Researcher: The target is a DUF551 domain-containing protein from Enterobacterales.

Target sequence: MSWISVDDELPKVTRSFELFIINSDKGIGVAYYSPHDGFKNVHINGSVQHSHHDITHWMQLPHPPASK

Starting antibody Fv, numbered sequentially along each chain: VH: QVQLQQSGPELVRPGASVKMSCKASGYTFGDLTMHWVKQRPGQALEWIGMIIAIVGSATLNQKFRGKATLNVDKSSNTAYMQLSSLTSEDSAVYYCARLIDPDDYWGQGTTLTVSS VL: DIQMTQSPASLSASVGETVTITCRASENIRDHLTWYQQKQGKSPQLLVYNADKLAEGVPSRFSGSGSGTQFSLKINSLQPEDFGGYFCQHYDPESNTFGGGTKLEVK

The two are predicted to dock like this:
């Protein structure tokens, strides 16, 4: 499991909005993604962010440990 | 099958606070976001906000900033909402919901009555 | 914030009739619109997601249409169980807005 650069590939989604782990200029967090809107609703250090962020990389959320 | 079980009805005085719960069970893979919605009698629904359980971080509708506080307890799979400084305007049914296309799930609602 | 204007607020119809309910968004929301049914005293039940996709278990007499700012819910050949409340929702991870609702009553 490794970071994917936004310059190499953008996330693929199976629903309107999907949550991803993101790396940004302000830290690691989560954000929703859609093809039309891009990344939005960025949460870093447990807080929603209201300002612009330069998101550089993303990865899929892991399945919960109890999955299977 | 996902089920959302909300806490029972509340009768409180103006100026008090109340904390209500929403316990999820039967969960499968997907987004662990919980939404909260207010509905006064005969009125439209209002979105209060949502909380992303894996990071414990909430997004609130601006109208409810300072009124509502959202939390989760991941170990018990339970979301909580606290409402503060209660007035008669807060009397309503409150729903928790998972709003995830193509599926969504709603709790049965918690009735809050604020009476003097 | 995006505003949702739903019409009509109330509607009387007979079993077997076809009715249409509309929602208008204050700005382009693409297909991010959901339709719900809500019986009195009950939690909402999903009918249509992504503007025109019928939720599982919902009868085919229900259909949604529209994109951008204009959306419709159509109920063909009304059944007795179809009377109740209906509302639209614009869904978005940063904000959600509900339409004012439509009360569908038997004539």
């Amino acid at each position: 499991m490794s970071w994917i650069s936004v310059d190499d590939e953008l996330p693929k989604v199976t629903r309107s909005f999907e949550l991803f782990i993101i790396n940004s200029d302000k830290g690691i967090g989560v954000a929703y993604y859609s093809p039309h809107d891009g990344f939005k609703n960025v949460h870093i250090n447990g807080s929603v962010q209201h300002s612009h962020h330069d998101i550089t990389h993303w990865m899929q959320l892991p399945h919960p440990p109890a999955s299977k | 099958q996902v089920q959302l079980q909300q806490s029972g009805p509340e009768l409180v005085r103006p100026g008090a606070s109340v904390k209500m719960s929403c316990k999820a069970s039967g969960y499968t893979f997907g987004d662990l976001t919980m939404h909260w919605v207010k509905q006064r009698p005969g009125q439209a629904l209002e979105w209060i906000g949502m909380i992303i359980a894996i990071v414990g971080s909430a997004t609130l509708n601006q109208k409810f900033r300072g009124k509502a506080t959202l939390n989760v307890d991941k170990s018990s799979n339970t979301a909580y909402m606290q409402l503060s400084s209660l007035t008669s305007e807060d009397s309503a049914v409150y729903y928790c919901a998972r709003l995830i296309d193509p599926d969504d799930y709603w709790g049965q609602g918690t009735t809050l009555t604020v009476s003097s | 914030d995006i505003q949702m204007t739903q019409s009509p607020a109330s509607l009387s119809a007979s079993v077997g009739e076809t009715v249409t309910i509309t929602c208008r968004a204050s700005e382009n929301i693409r297909d991010h619109l959901t339709w719900y049914q809500q019986k009195q005293g009950k939690s909402p039940q999903l009918l249509v997601y992504n503007a025109d996709k019928l939720a599982e278990g919902v009868p085919s007499r229900f259909s949604g249409s529209g994109s951008g700012t204009q959306f419709s819910l159509k109920i063909n050949s009304l059944q007795p169980e179809d009377f109740g409340g209906y509302f639209c929702q614009h869904y978005d991870p940063e904000s959600n807005t509900f339409g004012g609702g439509t009360k569908l009553e038997v004539k």

Modeller: All structures and binding outcomes here are computed, not measured.

Researcher: If we make heavy-chain F29S+S57R, do we lose affinity?

Modeller: Yes, predicted affinity falls sharply. F29 lay against target H63 and P64, while S57 hydrogen-bonded to target H43 and the backbone of G46, S47 and V48. The mutant has no reliable pose, so lost aromatic packing and crowding by arginine are both only possibilities.

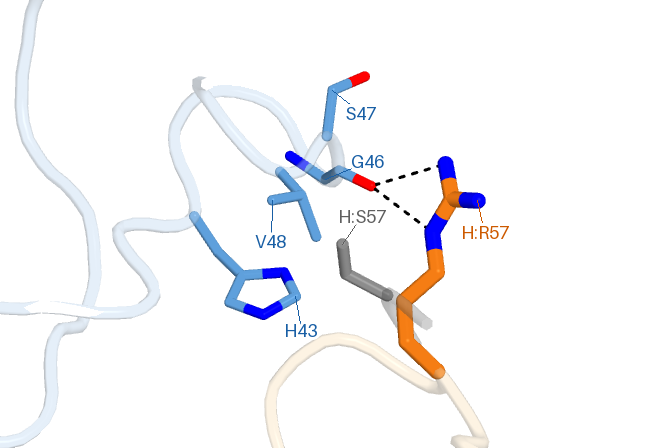
Heavy-chain S57R near target H43 and G46–V48, with the old side chain gray, the new orange and target residues blue. Only one of the repeated predictions is pictured each time, with dashes for its possible hydrogen bonds; the text goes by what most predictions agree on, which may be fewer bonds.

Researcher: Any binding penalty from light-chain D92P+P93V?

Modeller: Yes, a predicted penalty. Valine keeps P93's contacts with target F17, Y32, K40 and N41, but proline cannot replace D92's salt bridge to target K40. The missing charge may matter, though moving a proline could also strain CDR-L3.

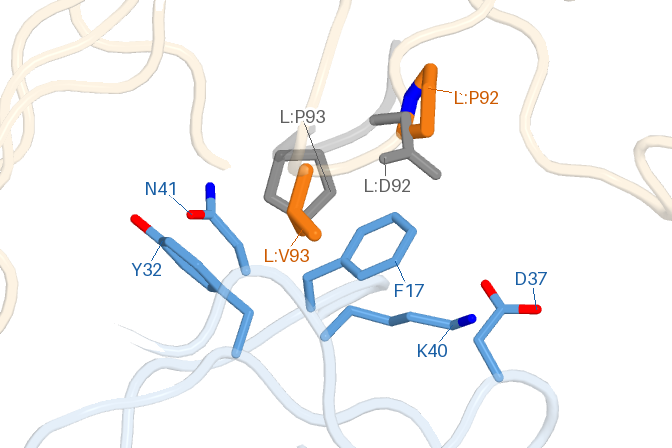
Light-chain D92P+P93V near target F17, Y32, K40 and N41.

Researcher: How's binding affected by heavy-chain F29I+I52F+S57Y+D101A?

Modeller: Very negatively, in the prediction. The pose shifts. Y57 packs on target H43 and V48 without serine's hydrogen bonds, F52 trades target H43 for Y32, and I29 loses steady contact. A101 bonds to target S16 only through its own backbone. No single edit can be blamed.

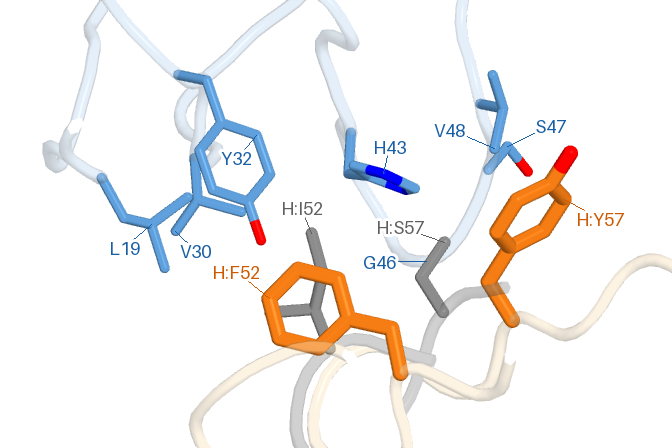
Heavy-chain S57Y+I52F near target L19, Y32, H43 and V48.

Researcher: Tell me whether light-chain R30Y binds better or worse than the running best.

Modeller: Neither; predicted binding is about equal. Tyrosine rests on target H36 as arginine did, suggesting either side chain can cover that ring. The starting design remains the running best.

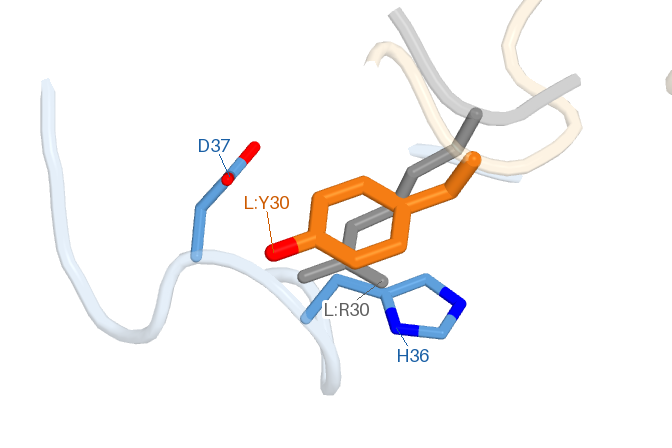
Light-chain R30Y beside target H36 and D37.

Researcher: If we make light-chain E94D, do we lose affinity?

Modeller: No, we are predicted to gain it, making this the running best. In CDR-L3, glutamate packed against target K40 and N41 and hydrogen-bonded to N41's backbone. Aspartate forms a salt bridge with K40 and hydrogen-bonds to N41 itself. Being one carbon shorter, it probably places the charge better.

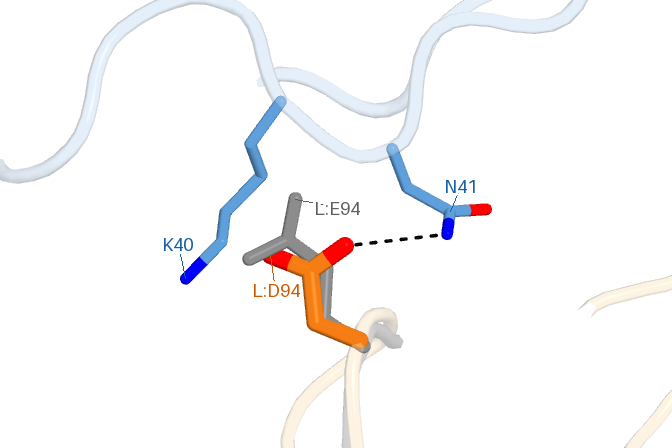
Light-chain E94D beside target K40 and N41.

Researcher: Any binding penalty from heavy-chain I100L plus light-chain L33F?

Modeller: None predicted, and no bonus either, so neither edit is kept. Leucine only grazes target R15, where isoleucine packed, and light-chain position 33 has no lasting target contact with either residue.

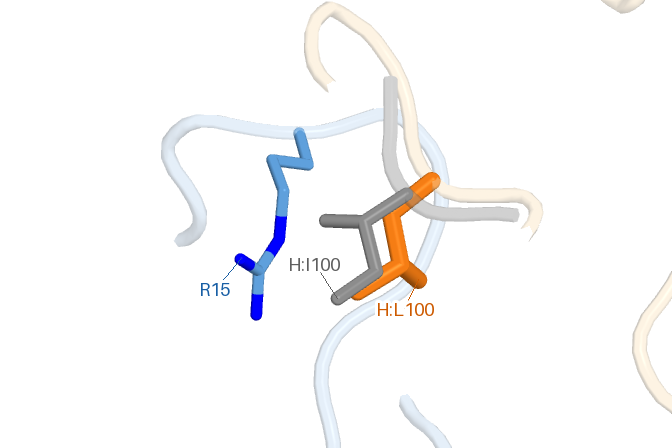
Heavy-chain I100L beside target R15.

Researcher: How's binding affected by heavy-chain I52T?

Modeller: Negatively, by a large predicted margin. In the running best, this CDR-H2 isoleucine packs against target L19, V30 and H43. With threonine, no dependable pose emerges. A smaller, polar side chain probably covers that largely hydrophobic patch poorly.

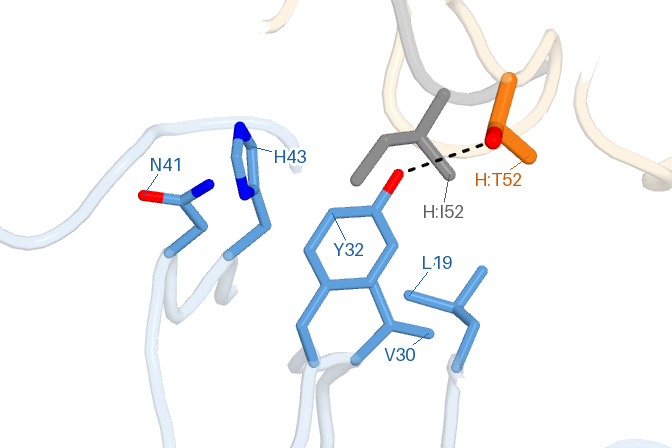
Heavy-chain I52T near target L19, V30 and H43.

Researcher: Does heavy-chain G30P+I100L plus light-chain R30Y+Y91L bind better or worse than the running best?

Modeller: Better, as modelled, and all four edits carry forward. Heavy-chain P30 packs on target L61 and H63, where glycine only brushed L61, and L100 stays against target R15. Nearby, heavy-chain L32 takes over target P64 from F29, and heavy-chain D103 gains a salt bridge to R15.

Light-chain Y30 keeps target H36 but gives up the salt bridge arginine makes with target D37 in the previous best, while L91 loosens contact with target F17. Proline may add nonpolar surface and stiffen CDR-H1, but its contribution isn't isolated.

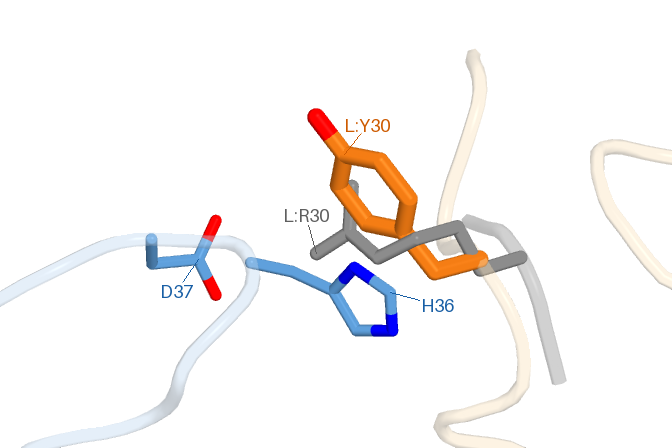
Light-chain R30Y beside target H36 and D37.

Researcher: If we make heavy-chain G56S plus light-chain N50G, do we lose affinity?

Modeller: No, predicted affinity rises, and this becomes the running best. S56 just reaches target G46, while G50 loses asparagine's hydrogen bond to target S16. Meanwhile, heavy-chain D101 gains hydrogen bonds to S16, and heavy-chain L100's backbone bonds to target R15. CDR-H3 may settle better against that loop, though either edit could be responsible.

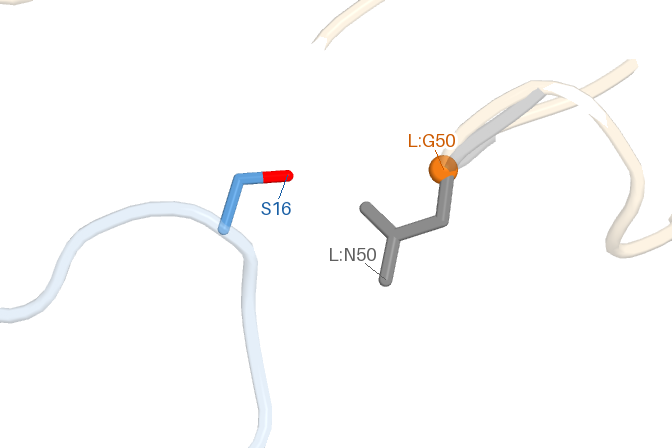
Light-chain N50G beside target S16.

Researcher: Any binding penalty from heavy-chain V55L+S57R plus light-chain H32F+P93K?

Modeller: Yes, a severe predicted penalty, with no trustworthy pose. All four originals touched the target: V55 at V30, S57 at H43, G46 and S47, H32 at F17 and H36, and P93 at F17, Y32, K40 and N41. Every replacement is larger, so crowding is plausible, and lysine could also repel target K40.

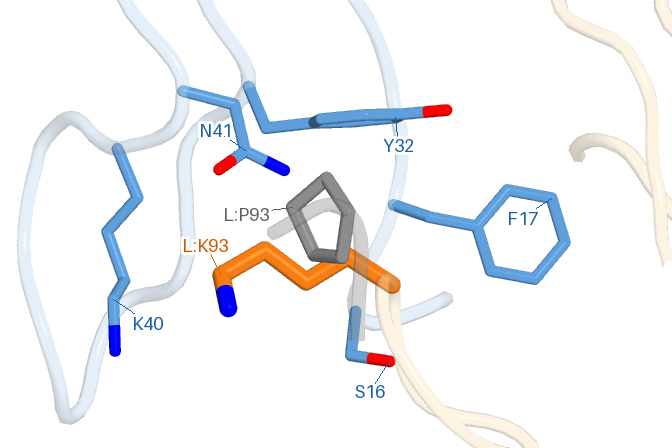
Light-chain P93K near target F17, Y32, K40 and N41.

Researcher: How's binding affected by heavy-chain T28I+F29S+P102A plus light-chain H32Y?

Modeller: Negatively, according to the prediction. The three heavy-chain positions have marginal contact at most, before and after. Light-chain Y32 keeps target H36 and reaches S16 and S34, but leaves F17. That loss may count, as may removing a proline from CDR-H3.

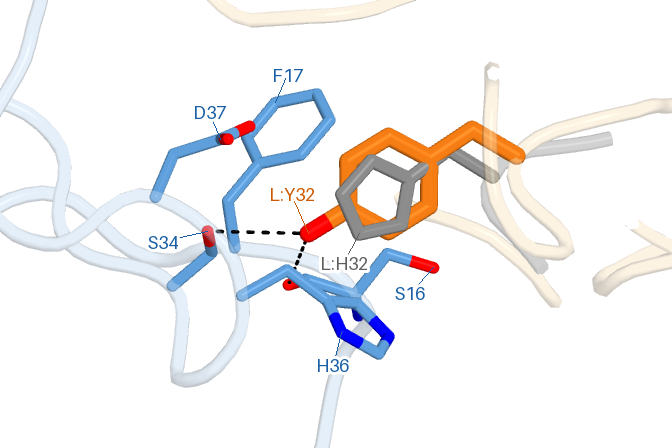
Light-chain H32Y near target S16, F17, S34 and H36.

Researcher: Tell me whether heavy-chain T28I plus light-chain H32S binds better or worse than the running best.

Modeller: Worse, as computed. I28 loses threonine's faint contact with target H63 and P64, and serine reaches neither target F17 nor H36. Histidine's ring may suit the space between them, but T28I accompanies both this edit and H32Y, so it could share the blame.

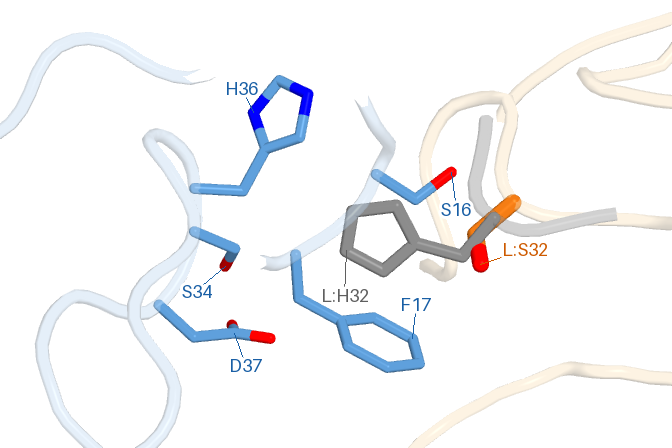
Light-chain H32S near target F17 and H36.

Researcher: If we make heavy-chain D101F, do we lose affinity?

Modeller: Yes, predicted affinity falls. The backbone bond to target R15 survives, but phenylalanine cannot make aspartate's hydrogen bonds to target S16. Light-chain H32 also loses its packing. This spot seems to favor a small hydrogen-bond acceptor.

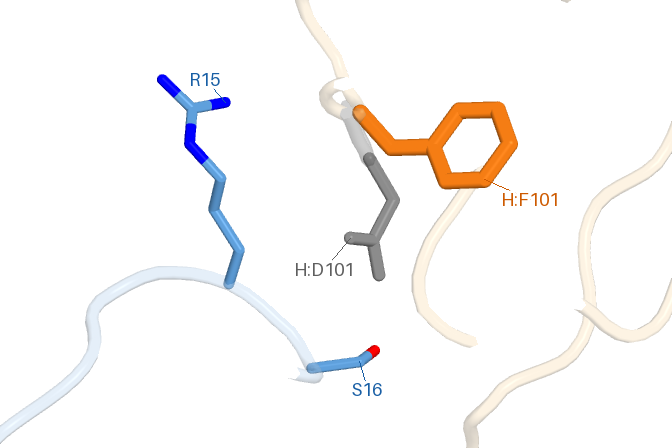
Heavy-chain D101F beside target R15 and S16.

Researcher: Any binding penalty from light-chain N96Y?

Modeller: No predicted penalty, but no bonus, so it isn't kept. Tyrosine reaches target F17, where asparagine had no steady contact. However, light-chain H32 slips off F17 and light-chain D94 stops packing on target N41, perhaps cancelling the gain.

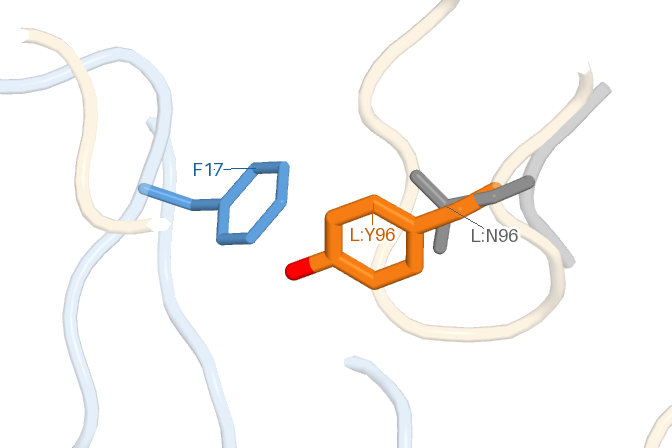
Light-chain N96Y beside target F17.

Researcher: How's binding affected by heavy-chain P30E+I54F plus light-chain Y30F+L91F?

Modeller: It isn't, really, in the prediction, so the running best stands. Heavy-chain F54 spreads over target I21, V30, L61 and P62, far more than isoleucine touched, while E30 trades target L61 for P64. Light-chain F30 keeps target H36, and F91 packs more closely on target F17. The contacts don't explain why the added packing brings no net gain.

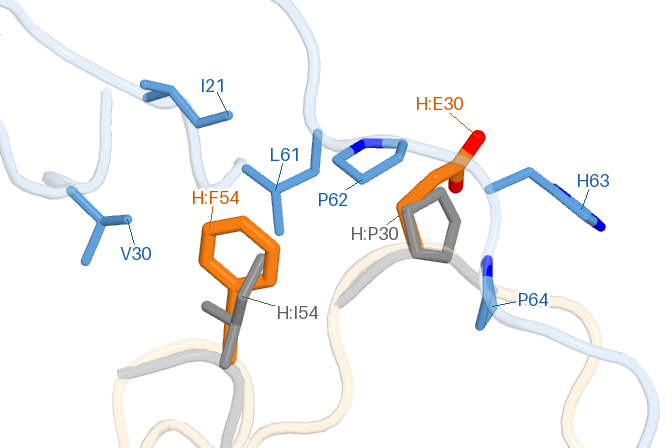
Heavy-chain P30E+I54F near target I21, V30 and L61–P64.

Researcher: Does light-chain D92S bind better or worse than the running best?

Modeller: Worse, as predicted. Serine removes a like-charge encounter with target D37, but also the salt bridge to target K40, and heavy-chain D101 loses its bonds to target S16. The attraction seems to outweigh the repulsion, which also fits the D92P mutant.

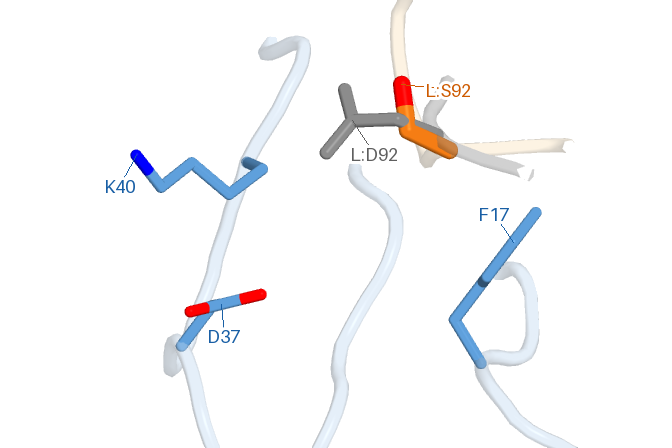
Light-chain D92S near target F17, D37 and K40.

Researcher: Which design is best overall?

Modeller: The one carrying heavy-chain G30P+G56S+I100L and light-chain R30Y+N50G+Y91L+E94D. It is predicted to bind far better than the start, with a confidently modelled interface.

Final sequence: VH: QVQLQQSGPELVRPGASVKMSCKASGYTFPDLTMHWVKQRPGQALEWIGMIIAIVSSATLNQKFRGKATLNVDKSSNTAYMQLSSLTSEDSAVYYCARLLDPDDYWGQGTTLTVSS VL: DIQMTQSPASLSASVGETVTITCRASENIYDHLTWYQQKQGKSPQLLVYGADKLAEGVPSRFSGSGSGTQFSLKINSLQPEDFGGYFCQHLDPDSNTFGGGTKLEVK

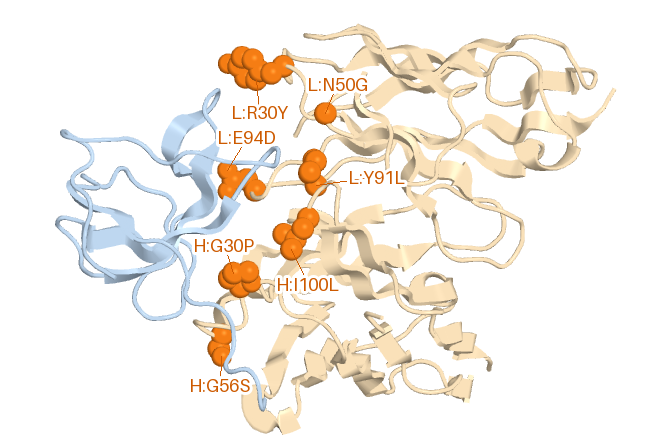
The final complex, with the target pale blue, the binder pale orange and side chains differing from the start as orange spheres.

Researcher: What does this target want from a binder?

Modeller: The predictions favor aspartates at light-chain 92 and 94 for target K40 and at heavy-chain 101 for target S16, plus hydrophobic isoleucine at heavy-chain 52 against target L19, V30, Y32 and H43. Single edits support each choice.

Combined edits more tentatively favor a small hydrogen-bonding serine at heavy-chain 57, proline at light-chain 93 and histidine at light-chain 32. The best model also holds target Y32 with heavy-chain D31 and T33, and target R15 with heavy-chain D103, though none of those was varied. Light-chain 30 tolerates arginine or an aromatic ring against target H36.

The predictions argue against neutralizing the aspartates at light-chain 92 or heavy-chain 101, putting a small polar residue at heavy-chain 52 and, less certainly, adding bulk at heavy-chain 57. Extra aromatic contact alone brings no expected gain in these mutants.